# Nanobody changes against a Chloroflexota CoA-binding domain protein

The binder covered a largely nonpolar surface of helices and loops, bordered by charged side chains, on a CoA-binding domain-containing protein from Chloroflexota. All structures and outcomes here were predicted by computer, and none was tested experimentally.

Target: MSKIKELVETPHTFAVVGVSQDKSKYGYELFEVLTKHGHTVMPVNPKYNNIEDCACYPSLAALPKVPDAVISAISPAAAEQLAETCADLHMPVLWMPPGTDSAEAIEVCKQKNLHAIYDICPVFVLKLPRERWTELP

Starting nanobody: QVQLVESGGGLVQAGGSLRLSCAASGSVLRSFGNGWYRQAPGKQRELVAAIIGENLTYYADSVKGRFTLSRDNAKNTVYLQMNSLKPEDTAVYYCNVFKGTYYWGQGTQVTVSS

Predicted complex (target, then binder):
């Protein structure tokens, strides 16, 4: 079974790095779409204390528990360090949607045995009809 | 940023064919989830076809077997070959790419007359 299908089929917990209070930004859309599909989101952004009524954490190290996956909504320039941090914290999965990944970050994931997802956007996945999730790679 | 240039729409008789093209700047079309949406008047925009894996393409049930999505990575272009067109395929067709944010083409009108 694909890791993507596994993560989206049933409720899971995601840390989203770079969530914004700005509803026009991708980070907020990730927060909103994941929540609407029954997932728990732990927003991570040192700029905010909360997103809506949800606590927002200053760093991955500050999270109250290990998420099932970390999703990046930050620039690819930060991706290598994010991958290093995820590996150091023993995160099970790092999901870097297109435009947030880098070759260096992907290589860190490979060398540290951190499962990386980097070629598809989780919002796109969740907008597919559920009966089509069997077609996910 | 990403620029998308759509072409290939037009008026066609039922049973006819059209080929839509979406040319993107750079190599952004190599990622998955890129493809085509359409919006008929008074209807919500719907996903028509998208590349969802290296050898895997999603098609809406209404177009499966009639439409073929392909990608030319050298030209950074995605094509939608539309065969056996029906009046219900009449819509504005939009190319969509995600790279950090969403990019949409301008839309191209496809009109299928009976």
């Amino acid at each position: 079974m694909s890791k993507i299908k596994e993560l989206v089929e049933t409720p899971h917990t995601f840390a989203v790095v770079g969530v914004s209070q700005d509803k026009s930004k991708y980070g907020y859309e990730l927060f909103e779409v994941l929540t609407k599909h029954g997932h728990t989101v732990m927003p991570v952004n040192p700029k905010y204390n909360n997103i809506e009524d949800c606590a927002c954490y200053p760093s991955l190290a500050a999270l109250p528990k290990v998420p099932d996956a970390v999703i990046s909504a930050i620039s690819p320039a930060a991706a290598e360090q994010l991958a290093e941090t995820c590996a150091d914290l023993h995160m099970p999965v790092l999901w870097m949607p297109p435009g947030t990944d880098s070759a260096e970050a992907i290589e860190v994931c490979k060398q540290k045995n951190l499962h990386a997802i980097y070629d598809i956007c989780p919002v796109f996945v969740l907008k597919l009809p559920r009966e089509r999730w069997t077609e996910l790679p | 940023q990403v620029q998308l240039v759509e072409s290939g729409g037009g008026l066609v008789q039922a049973g006819g064919s059209l080929r839509l093209s979406c040319a993107a700047s750079g190599s952004v079309l190599r990622s998955f989830g890129n493809g085509w949406y359409r919006q008929a008047p008074g209807k919500q925009r719907e996903l028509v076809a998208a590349i969802i894996g290296e050898n895997l393409t999603y098609y809406a049930d209404s177009v499966k077997g009639r439409f073929t999505l392909s990608r030319d990575n050298a030209k950074n272009t995605v094509y939608l070959q539309m065969n056996s067109l029906k009046p219900e395929d009449t819509a504005v067709y939009y190319c969509n790419v995600f790279k950090g944010t969403y990019y949409w083409g301008q839309g191209t009108q496809v009109t299928v007359s009976s």

Residues are numbered sequentially along each chain, not by an antibody scheme. Each mutant was made from, and compared with, the working design, meaning the best one up to that point.

1. The first mutant had arginine in place of Glu54 in CDR2, which had no steady contact, and phenylalanine in place of Tyr102 in CDR3, which hydrogen-bonded to and lay against target Glu29. Predicted binding rose, and this became the working design. Arg54 also found no steady partner, while Phe102 packed against target Tyr26, Glu29, Cys121 and Val123. Losing the hydroxyl may have let the ring settle into this mostly nonpolar patch, though neither change was tried alone.

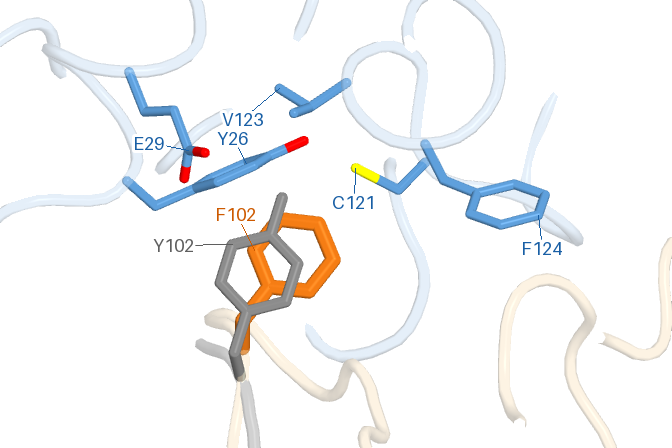
Phenylalanine in place of Tyr102 near target Tyr26, Glu29, Cys121 and Val123, with the old side chain gray, the new one orange and target residues blue. These views use one predicted model apiece and draw its polar contacts as dashes; the text follows the consensus of the predictions, so the two can differ.

2. Leucine replaced both Phe102, in that patch, and Phe32 in CDR1, which lay against target Asp119 and Ile120 and shared a backbone hydrogen bond with Asp119. Predicted affinity declined sharply. No reliable complex emerged, perhaps because leucine could not fill the space of one or both rings.

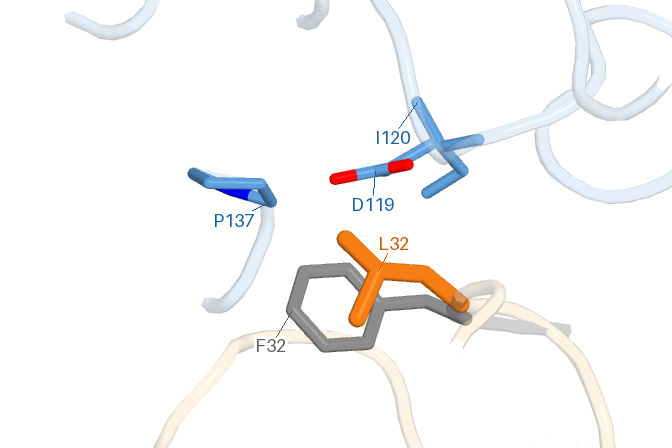
Leucine in place of Phe32, with target Asp119, Ile120 and Pro137.

3. Asparagine went in place of Gly33 in CDR1, which grazed target Phe124, and aspartate in place of Lys99 in CDR3, which grazed target Pro98 and Gly99. The modelled consequence was weaker binding. Asn33 hydrogen-bonded to the target backbone at Asp119 and Cys121, and Asp99 did so at Gly99. However, binder Phe32 lost its hold on target Asp119, and binder Ser31 left target Pro98. The new bonds apparently did not repay this disturbance of CDR1.

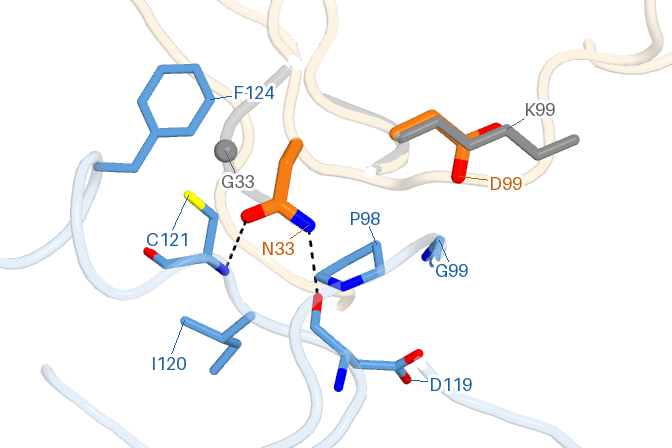
Asparagine in place of Gly33 and aspartate in place of Lys99, with target Pro98, Gly99, Asp119, Cys121 and Phe124.

4. In CDR2, arginine replaced Leu56, which rested on target Glu135, and leucine replaced Tyr59, whose backbone hydrogen-bonded to target Arg132. This mutant won on predicted affinity and became the working design. Leu59 kept the backbone bond, while Arg56 kept the packing and added a hydrogen bond to the backbone of Glu135. A long, positive side chain plausibly suited this acidic edge, although its contribution was not isolated.

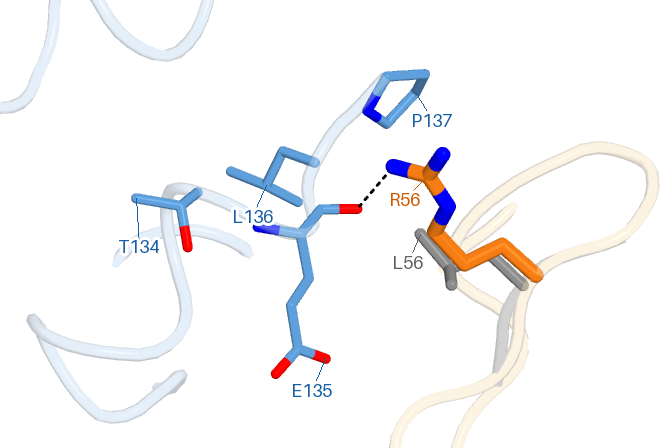
Arginine in place of Leu56, with target Thr134, Glu135, Leu136 and Pro137.

5. Tryptophan went in place of Ile52 in CDR2, which packed on target Phe124 and Glu135, and tyrosine in place of Phe102, which sat among target Tyr26, Glu29, Cys121 and Val123. The pair was predicted to leave the binder holding far less tightly. The complex could not be modelled with confidence. Since the starting design had accommodated Tyr102, crowding by tryptophan was the likelier cause.

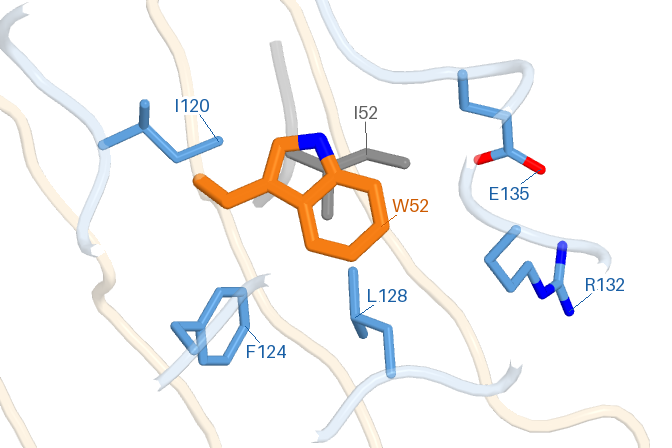
Tryptophan in place of Ile52, with target Ile120, Phe124, Leu128 and Glu135.

6. Valine replaced Ser31 in CDR1, which lay on target Pro98, and methionine replaced Tyr58 in CDR2, which covered target Leu128, Pro129 and Arg132. Predicted binding dropped steeply. The binder shifted: Val31 only brushed Pro98, Met58 traded Pro129 for target Leu136, and binder Phe32 left target Asp119 and Ile120. A flexible methionine may have braced this end of the site less well than a flat ring, but valine could also have been responsible.

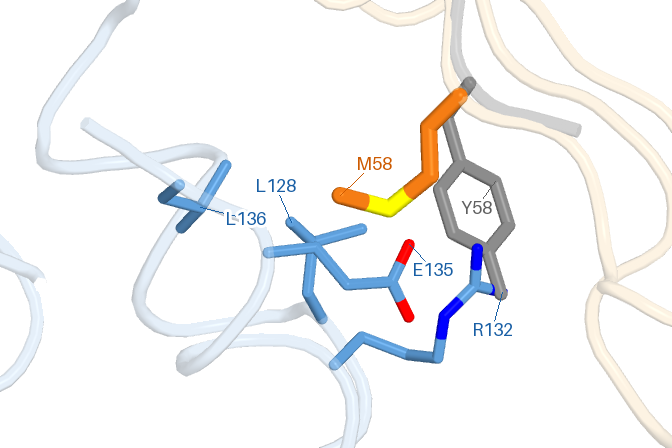
Methionine in place of Tyr58, with target Leu128, Arg132 and Leu136 and the old binder laid onto the new pose.

7. Aspartate went in place of Gly33, which skimmed target Phe124, and glutamate in place of Thr101 in CDR3, which skimmed target Tyr26. Computed affinity declined greatly. No dependable binding position was found. A carboxylate at binder position 33, near target Phe124 and the acidic Asp119, may have been costly to bury.

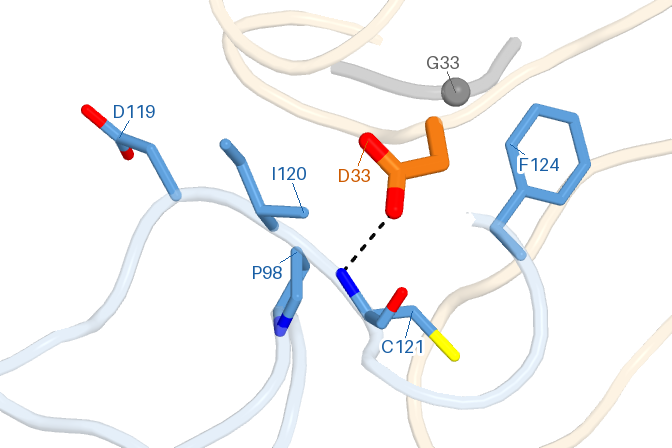
Aspartate in place of Gly33, with target Asp119, Ile120, Cys121 and Phe124.

8. Tryptophan replaced Gly33, beside target Phe124, and isoleucine replaced Leu59, whose backbone bonded to target Arg132. In the prediction, binding worsened severely. The binder had no convincing placement. Position 59 had already accepted two different side chains, so lack of room for tryptophan seemed the better explanation.

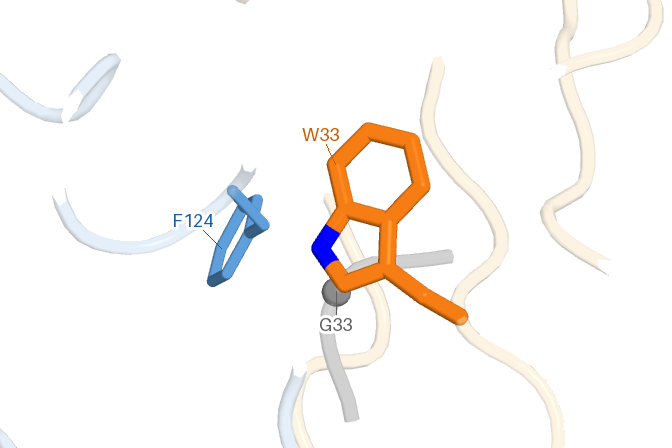
Tryptophan in place of Gly33, with target Phe124.

9. Threonine went in place of Ser31, which touched target Pro98, and arginine in place of Phe98 in CDR3, which nestled against target Tyr26, Pro97, Pro98 and Cys121. Against the working design, this mutant lost heavily on predicted affinity. Its placement was uncertain. Arginine would have brought a charge into a nonpolar site suited to a ring, though threonine may have contributed.

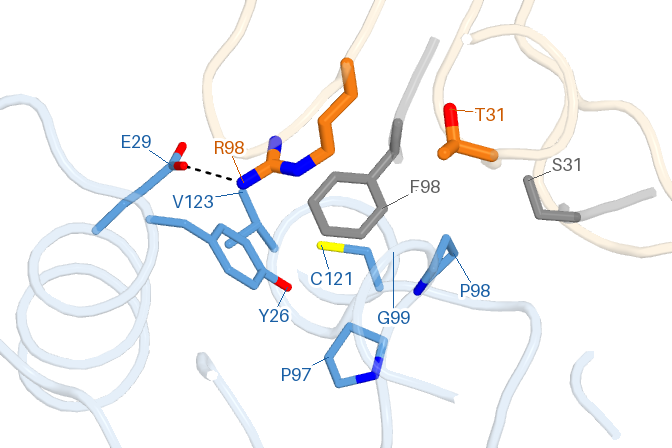
Arginine in place of Phe98 and threonine in place of Ser31, with target Tyr26, Pro97, Pro98 and Cys121.

10. Threonine replaced Gly100 in CDR3, which shared a backbone hydrogen bond with target Pro98, and valine replaced Phe102, in the patch around target Tyr26 and Val123. These changes were expected to leave binding much looser. No trustworthy complex resulted. Threonine may have strained a turn that relied on glycine, and valine was probably too short to cover the patch.

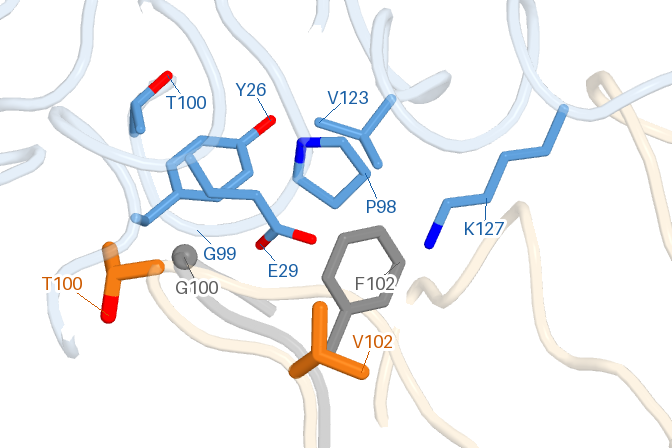
Valine in place of Phe102 and threonine in place of Gly100, with target Tyr26, Glu29, Pro98 and Val123.

11. Arginine went in place of Lys99, which brushed target Pro98 and Gly99, and glutamate in place of Thr101, which brushed target Tyr26. Modelled binding rose, making this the working design. Arg99 packed on target Gly99, while Glu101 still hardly touched Tyr26. Binder Ile52 gained contact with target Leu128, and binder Asp61 lost its salt bridge to target Arg132. The extra packing may have helped, but these small shifts did not clearly explain the gain.

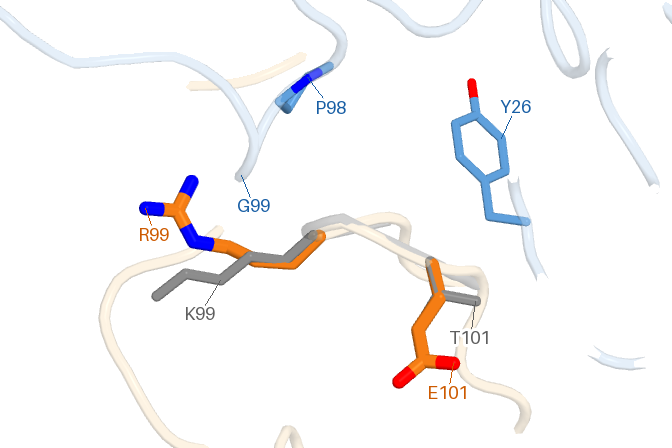
Arginine in place of Lys99 and glutamate in place of Thr101, with target Tyr26, Pro98 and Gly99.

12. Aspartate replaced Gly33, next to target Phe124, and tyrosine replaced Arg99, which lay on target Gly99. Predicted affinity fell a long way. Asp33 bonded to the backbone of target Cys121, and Tyr99 packed on target Pro98 and Gly99. As with Asn33, binder Ser31 and Phe32 lost their contacts with target Pro98 and Asp119, suggesting that a side chain at position 33 displaced CDR1.

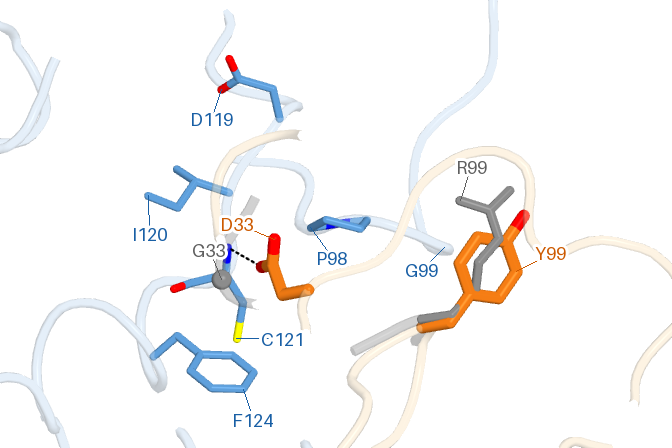
Aspartate in place of Gly33 and tyrosine in place of Arg99, with target Pro98, Gly99, Asp119, Cys121 and Phe124.

13. Phenylalanine went in place of Arg56, which packed on and hydrogen-bonded to target Glu135, and tyrosine in place of Phe102, in the patch beside target Glu29. The computed result was much weaker binding. No credible complex was obtained. Phe56 could not donate arginine's hydrogen bond, and Tyr102 returned a hydroxyl to the patch; either may have mattered.

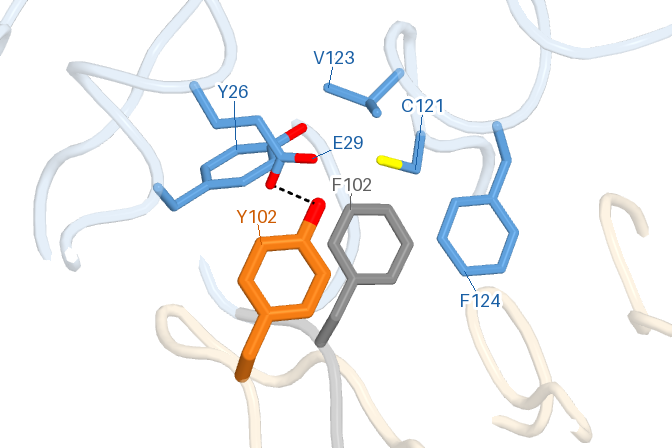
Tyrosine in place of Phe102, with target Tyr26, Glu29, Cys121 and Val123.

14. Asparagine replaced Arg30 in CDR1, which had no steady contact, and alanine replaced Phe98, which packed on target Tyr26, Pro97, Pro98 and Cys121. This mutant lost by a wide margin on predicted affinity. The binder moved, leaving Ala98 just brushing target Glu29, Val123 and Lys127, and binder Phe32 parted from target Asp119. Asn30 also lacked a partner, so removal of the anchoring ring was the likelier cause.

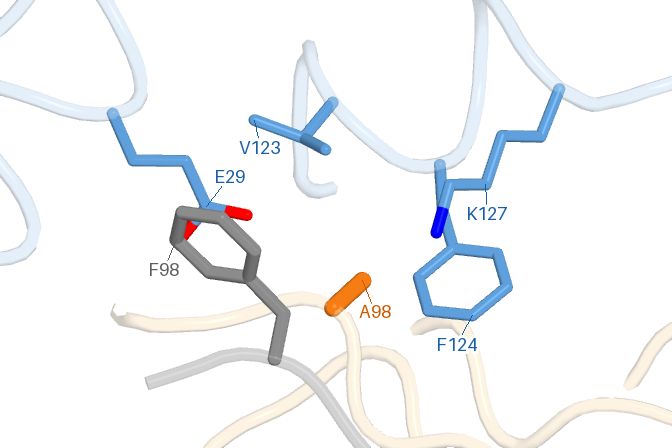
Alanine in place of Phe98, with target Glu29, Val123 and Lys127 and the old binder laid onto the new pose.

15. Asparagine went in place of Ser31, which rested on target Pro98, and aspartate in place of Arg99, which rested on target Gly99. The pair was predicted to leave the binder gripping far less tightly. Asn31 had no steady contact, Asp99 only grazed Pro98 and Gly99, and binder Phe32 lost its backbone bond to target Asp119. Both changes gave up packing, and either could have loosened the interface.

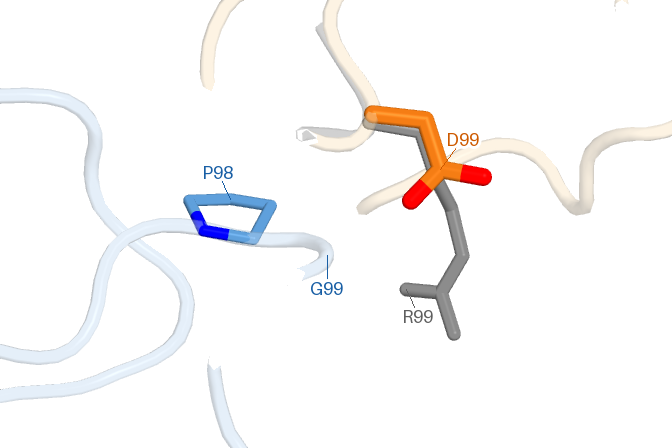
Aspartate in place of Arg99, with target Pro98 and Gly99.

The best design overall was mutant 11, carrying Arg54, Arg56, Leu59, Arg99, Glu101 and Phe102. It was predicted to bind far better than the start, with a confidently modelled interface.

Final nanobody: QVQLVESGGGLVQAGGSLRLSCAASGSVLRSFGNGWYRQAPGKQRELVAAIIGRNRTYLADSVKGRFTLSRDNAKNTVYLQMNSLKPEDTAVYYCNVFRGEFYWGQGTQVTVSS

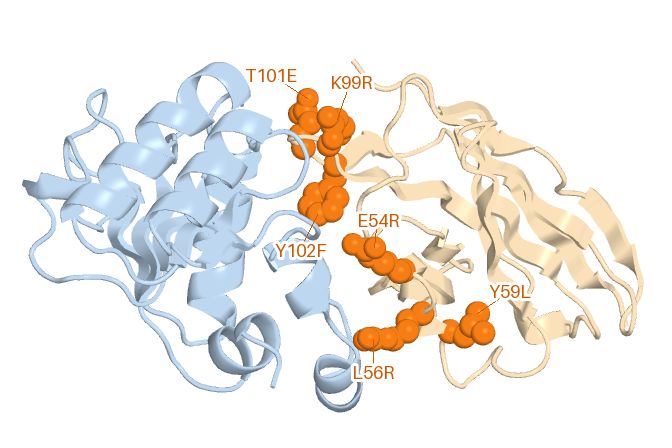
The final complex, with the target pale blue, the binder pale orange and side chains that differ from the start as orange spheres.

Changes came in pairs, so preferences at single positions remained inferences. The predictions favored phenylalanine at binder positions 98 and 102, covering the target patch formed by Tyr26, Pro97, Pro98, Cys121 and Val123. They also favored Phe32 against target Asp119 and Ile120; its backbone bond to Asp119 was missing from every weaker mutant that could still be placed. Binder Leu47, Ala50 and Ile52 gave target Phe124 a compact nonpolar cover, and binder Tyr58 laid a ring over target Leu128, Pro129 and Arg132. At the edges, the predictions favored arginine at binder positions 56 and 99, against target Glu135 and Gly99, with small residues kept at Ser31, Gly33 and Gly100. They argued against side chains at position 33, added bulk at 52, smaller or charged replacements for the aromatic anchors, and new hydrogen bonds gained by displacing CDR1.